Mutating a Minibinder Against a Beta/Gamma Crystallin

The target was a beta/gamma crystallin 'Greek key' domain-containing protein from Actinopteri.

Target sequence: MSKMGRIVFYEDKNFQGCRYECDSDCTDFHSYLSHCNSIRVESGAWVVYERPNYMGYQYVLTRGEYPEYLRWMGLNDRLSSCKMIHFSCGTQYKMQLYEKDDFAGQAFEAAEDCPSVLEKYRWREVYSCKVLDGWWVFYEHPNYRGRQYFLEKGEYRKPGDWGAVSPTVQSFRRFTE

Starting minibinder: NESPEKIRRFLQVFVPMLVPEEDMSEEEKAELRREIFEANGDIIDSLTEEDMERMRREYPEIAEAIIAEYEKYKRER

The predicted pose of the binder on its target:
Amino acid sequence: MSKMGRIVFYEDKNFQGCRYECDSDCTDFHSYLSHCNSIRVESGAWVVYERPNYMGYQYVLTRGEYPEYLRWMGLNDRLSSCKMIHFSCGTQYKMQLYEKDDFAGQAFEAAEDCPSVLEKYRWREVYSCKVLDGWWVFYEHPNYRGRQYFLEKGEYRKPGDWGAVSPTVQSFRRFTE
Amino acid sequence: NESPEKIRRFLQVFVPMLVPEEDMSEEEKAELRREIFEANGDIIDSLTEEDMERMRREYPEIAEAIIAEYEKYKRER
Repeated sequence: MSKMGRIVFYEDKNFQGCRYECDSDCTDFHSYLSHCNSIRVESGAWVVYERPNYMGYQYVLTRGEYPEYLRWMGLNDRLSSCKMIHFSCGTQYKMQLYEKDDFAGQAFEAAEDCPSVLEKYRWREVYSCKVLDGWWVFYEHPNYRGRQYFLEKGEYRKPGDWGAVSPTVQSFRRFTE
Repeated sequence: NESPEKIRRFLQVFVPMLVPEEDMSEEEKAELRREIFEANGDIIDSLTEEDMERMRREYPEIAEAIIAEYEKYKRER
């Protein structure tokens, strides 16, 4: 009922070749489309993943056209799963960042975009995080570059809980419709 | 430290330069190169010649373009 989204994956660049369409979360579309070189996001916002079961590299996509994989900051033509992002009204963006696993050690509260974690907090790493409200994207490099990780409201006790193998977080920003 | 992850982190640094949002002047591209490389020097400096050759084999569609951007940065320093 509240799921209003549509994403179309294409085998070849410029929306050519075989296609696969989703209107809800998909844990594995690799058997239907083993190569993805272009995408149309017709409605909603989505996280697309390199591997099945929401694993591997993540890319957050908004409505629009992505005629080649470099347009979603991808490195190759491998995508295998996707999730729809479910926004709600009245969001007050807030999260708490921790220097150690399991919400231990020193903490900082964030409510706005941060292009340089090192400059603002003197950290290069985040080991745990509580997203109190809103939707956030972590980036391994400053200025919203490098490998990205999508976070929604919830608790993340270690980097693996947001899909990372490294605690490196050097920028982050809010994700808004 | 696995070589495949080092290569992917290196490639991720340069992807924005391969798909600029608008027509950028050469001066704007050079400034973007400097900004990206200065912020990510530890990852960039960690690559060996063997890593570069592996990158060419595993990411053939983008490797040469990214290596060219890296070489431009080295010359501009």

All structures, and all gains or losses in binding, were computed rather than measured.

The first candidate carried L11Y and N40Y. In the starting binder, L11 on helix 1 lay against target L75, and N40 on helix 2 hydrogen-bonded to target H141. With this design as the template, the mutations sharply lowered predicted affinity. No reliable binding arrangement emerged, perhaps because one or both tyrosines were too bulky.

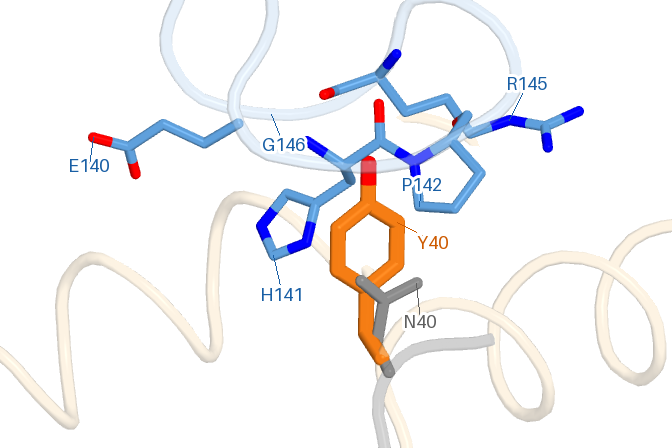
N40Y overlaid on the template's pose near target H141 and P142, with the old side chain gray, the new one orange and target residues blue. The close-ups each come from a single predicted structure, whose polar contacts are dashed; the text goes by what most predictions agree on, which may be fewer bonds.

The next candidate combined R8M and P16Y on helix 1, where R8 rested on target Y57 and L75, and P16 on target M73 and R145. Predicted affinity decreased greatly relative to the template. Both replacements kept those neighbors, but binder Q12 lost its hydrogen bond to the target M73 backbone. The larger tyrosine may have shifted the helix, or the arginine's charge may have mattered.

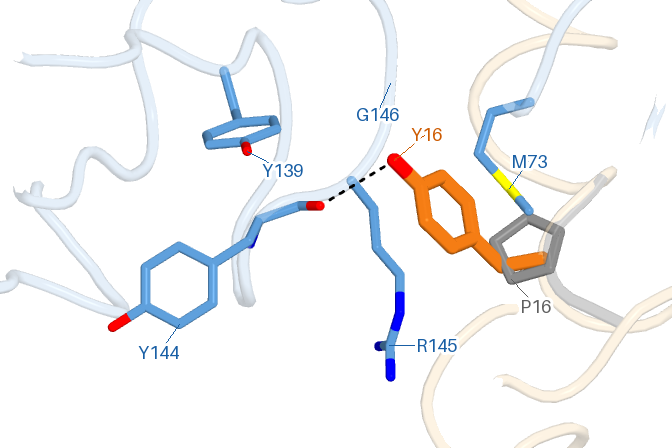
P16Y beside target M73 and R145.

R9H and V19Q followed. Binder R9 only grazed the target, while V19, in the loop after helix 1, contacted target L70 and M73. The pair disfavored binding in the model. H9 and Q19 hydrogen-bonded to target H141 and R71, respectively, but binder N40 lost its bond to H141 and E5 its salt bridge to target R147. The new bonds apparently did not repay those losses.

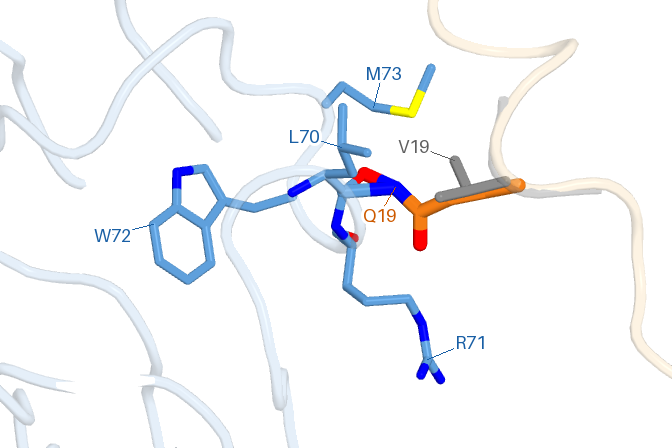
V19Q near target L70, R71 and M73.

V13P and E61R altered helices 1 and 4. Binder V13 touched target H141, and E61 hydrogen-bonded to target Y69. Together the mutations raised predicted affinity, and this candidate became the template. P13 nestled against target H141, R145 and G146, while R61 formed a salt bridge with target E68, despite lying near the positive K13 of the target. Either the compact ring's fit or the new charge pair could have helped.

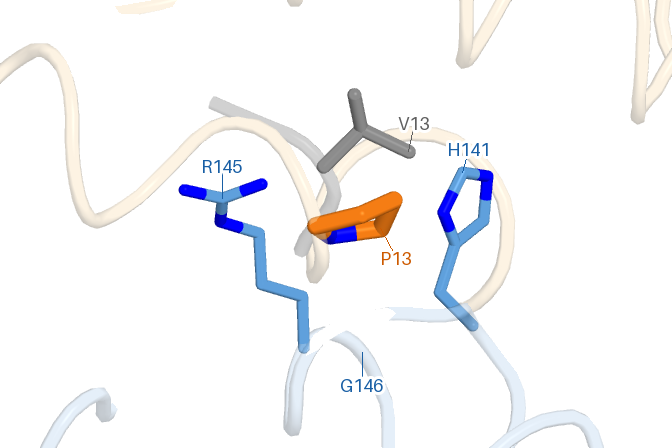
V13P with target H141, R145 and G146.

In this template, binder R8 formed a salt bridge with target E50, and R9 paired with target E140 and hydrogen-bonded to S166. With R8Y and R9N, computed affinity fell far below the template's. Y8 still lay on target Y57 and L75 and bonded to target Y59, while N9 made a backbone hydrogen bond to target H141. Neutral residues could not preserve the salt bridges, a likely cause of the drop.

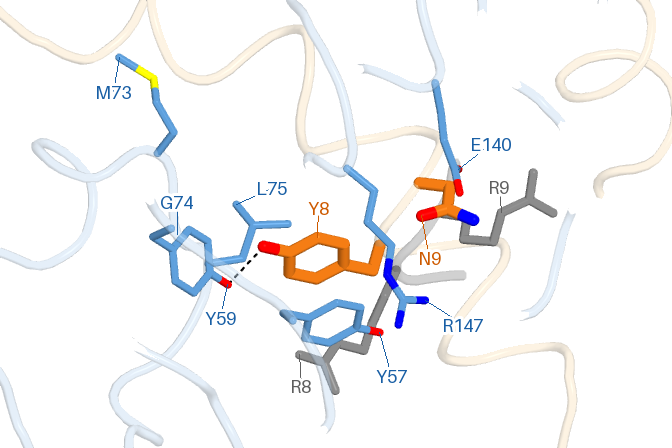
R8Y and R9N near target Y57, Y59, L75 and E140.

Q12S and E35L came next. Binder Q12 bonded to the target M73 backbone and touched L75 and G146, while E35 on helix 2 paired with target R145. These mutations were predicted to disfavor binding. S12 stayed against G146 and bonded to the target R147 backbone instead, but L35 merely brushed target N143. Removing the acid beside R145 was a plausible cost.

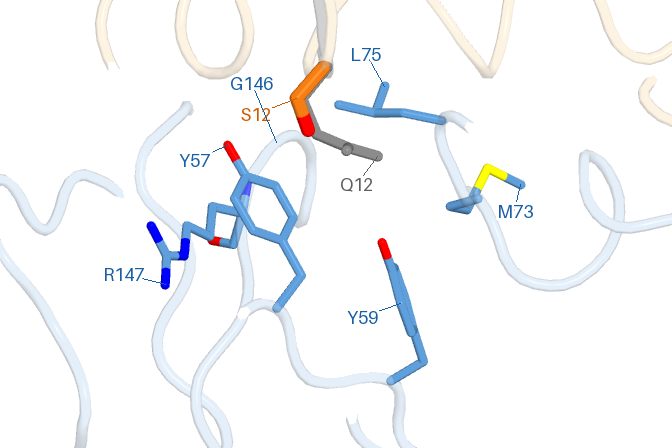
Q12S near target M73, G146 and R147.

Another candidate joined R9H to P13M, replacing the binder's partner for target E140 and its proline against target H141, R145 and G146. Against the template, this lowered modelled affinity. H9 held E140 by a hydrogen bond in place of the salt bridge, and M13 retained only H141. Weaker charge pairing and a looser fit may both have contributed.

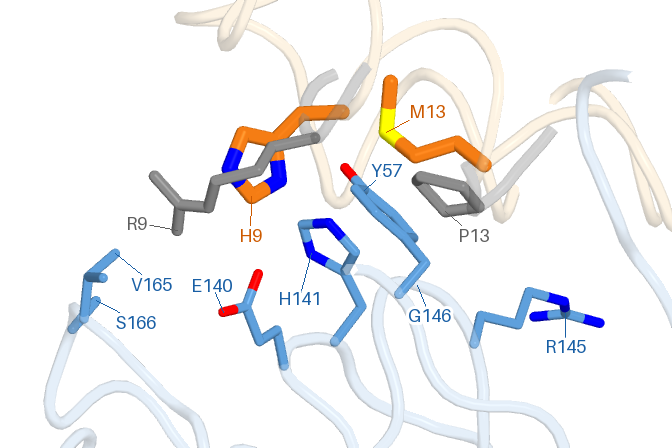
R9H and P13M near target E140, H141 and G146.

E5D and R8K conserved charge on helix 1. Binder E5 paired with target R147 and both touched and hydrogen-bonded to target Y57, while R8 paired with target E50. Predicted affinity decreased relative to the template. Both salt bridges survived, but the shorter D5 no longer reached Y57, suggesting that side-chain length mattered as well as charge.

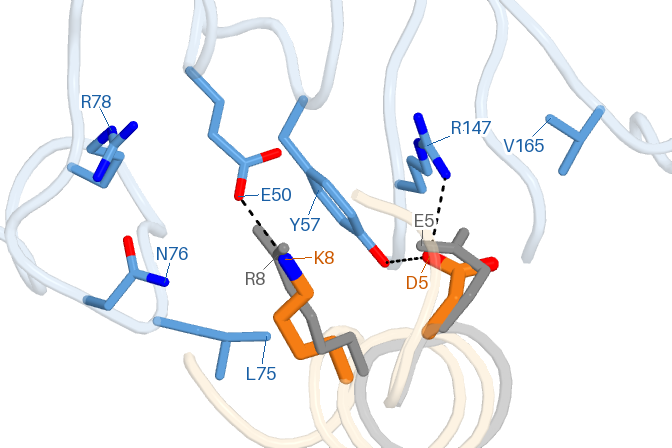
E5D and R8K with target E50, Y57 and R147.

R9N and Q12A replaced the binder residues bonded to target E140 and S166 and to the target M73 backbone. The combination strongly disfavored predicted binding. N9 bonded instead to target Y57 and R147, A12 lay on target Y57 and L75, and binder E5 lost hold of Y57. The missing E140 salt bridge was again a likely factor.

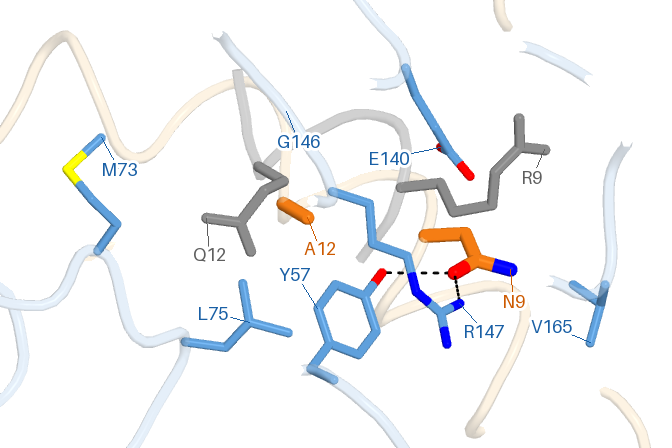
R9N and Q12A near target Y57, L75, E140 and R147.

V15I and A39E were then tested. Binder V15 on helix 1 touched target M73 and L75, whereas A39 on helix 2 had no stable partner. The mutations raised computed affinity, and this candidate became the template. I15 extended to target L70, and E39 paired with target R145 and hydrogen-bonded to N143. Fuller coverage of the hydrophobic patch and another acid beside the arginine were both plausible gains.

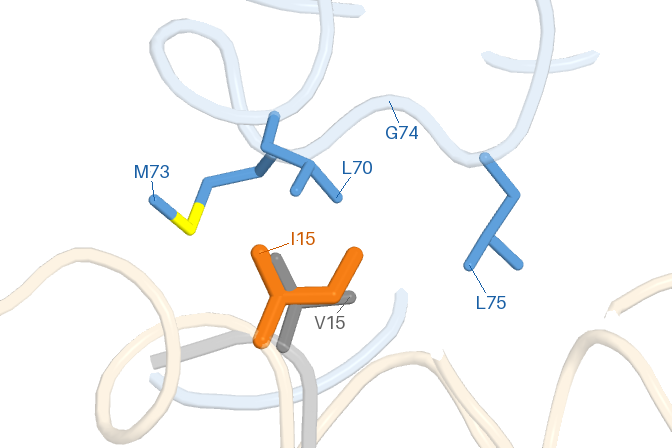
V15I with target L70, M73 and L75.

The following candidate carried Q12T and I43K. Binder Q12 now touched target Y57, G146 and R147 and bonded to the M73 backbone, while I43 on helix 2 scarcely reached target H141. Predicted affinity increased, and both mutations entered the template. T12 kept only the G146 contact and K43 remained peripheral, so the contacts did not explain the gain. Glutamine's hydrogen bond was evidently dispensable here.

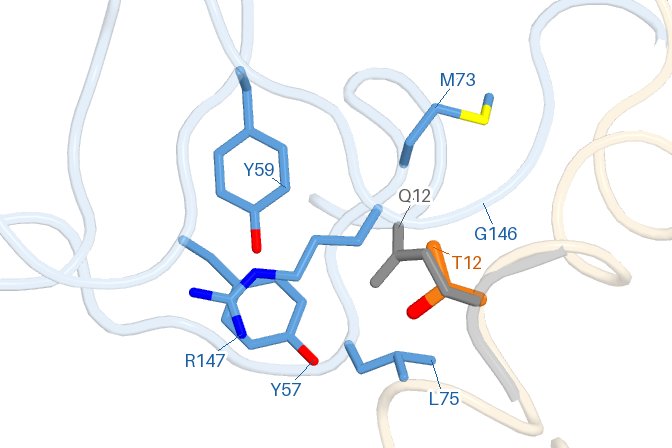
Q12T near target M73 and G146.

I15V and E39P changed the binder isoleucine covering target L70, M73, G74 and L75 and the glutamate engaging target N143 and R145. They strongly disfavored binding in the model, and no dependable complex was found. Since earlier templates had tolerated V15, suspicion fell on the proline, which removed a charge and could have distorted helix 2.

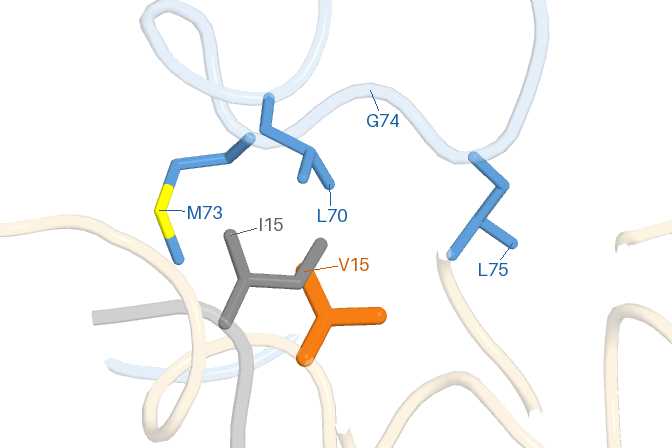
I15V beside target L70, M73, G74 and L75.

I15R and V19A altered the same isoleucine and the binder valine that now touched target L70 and R71. Compared with the template, they greatly lowered predicted affinity, leaving the binder's placement uncertain. Arginine probably suited the hydrophobic patch poorly, and alanine would have covered less of its edge.

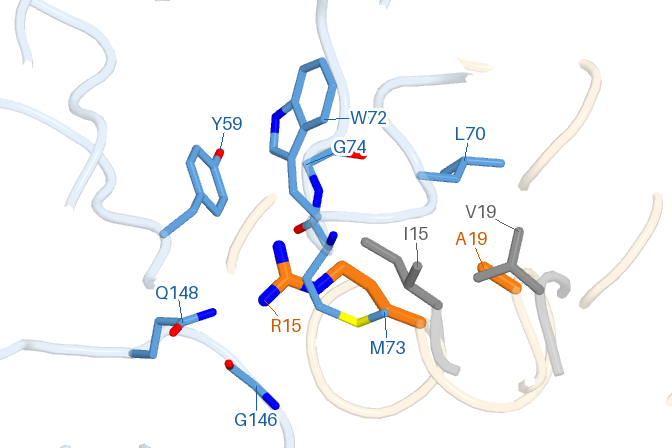
I15R and V19A overlaid on the template's pose near target L70 and M73.

R9L and E35H replaced the binder's salt-bridge partners for target E140 and R145. Computed affinity decreased steeply. L9 hardly reached E140, and H35 made no lasting contact. Losing complementary charge at both sites was the simplest explanation.

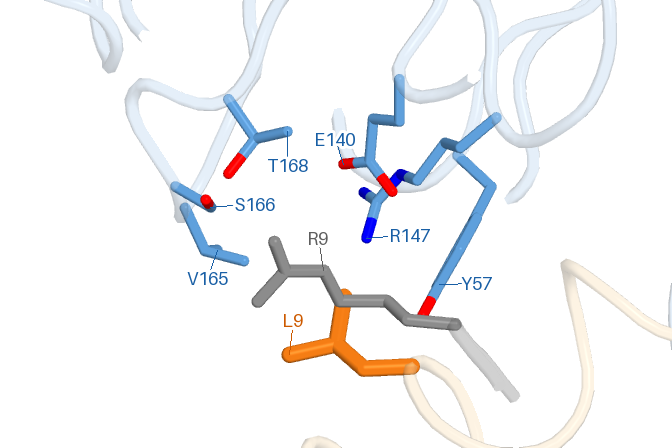
R9L near target E140 and S166.

P13Y and P16W put aromatic residues in helix 1, where P13 lay against target H141 and G146, and P16 against target M73 and R145. The pair heavily disfavored predicted binding and yielded no trustworthy arrangement. As with P13M and P16Y, larger side chains may have crowded a close approach to the target.

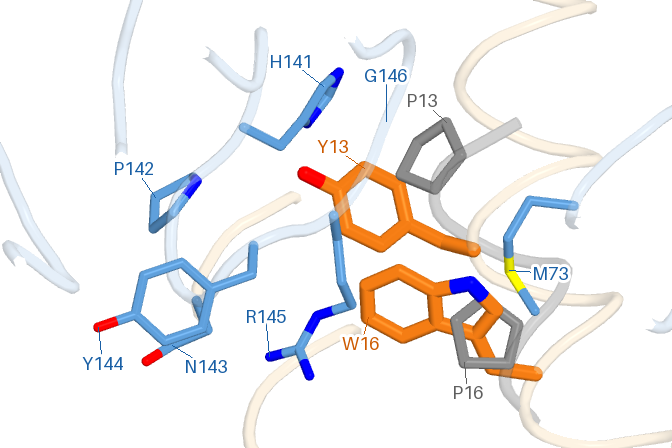
P13Y and P16W overlaid on the template's pose near target M73, H141 and R145.

The best design carried Q12T, V13P, V15I, A39E, I43K and E61R. It was predicted to bind far better than the starting binder, with a confidently modelled interface.

Final minibinder: NESPEKIRRFLTPFIPMLVPEEDMSEEEKAELRREIFEENGDKIDSLTEEDMERMRREYPRIAEAIIAEYEKYKRER

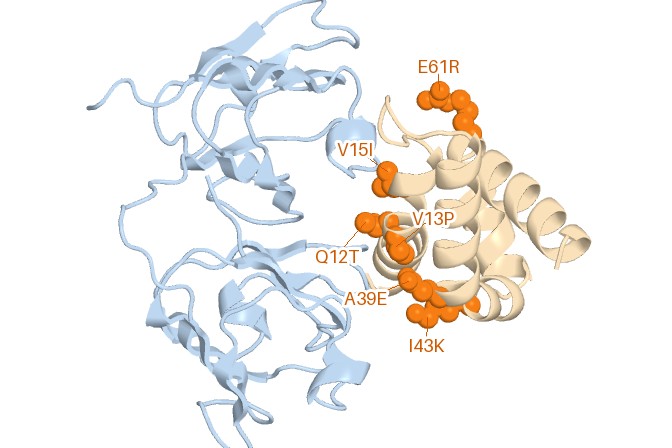
The final complex, with the target pale blue, the binder pale orange and side chains that differ from the start as orange spheres.

Because mutations came in pairs, preferences at single positions remained inferences. The predictions favored aliphatic binder residues L11, I15 and V19 over the target patch around L70, M73 and L75, with compact T12, P13 and P16 against the neighboring surface at H141, R145 and G146. Around this center they favored complementary charges: binder E5 for target R147, R8 for E50, R9 for E140, and E35 and E39 for R145. Binder N40 supplied a hydrogen bond to target H141.

The predictions argued against aromatic bulk at binder positions 11, 13, 16 and 40, charge at 15, proline at 39, shorter side chains at 5 and 8, and removing the charges at 8, 9 and 35.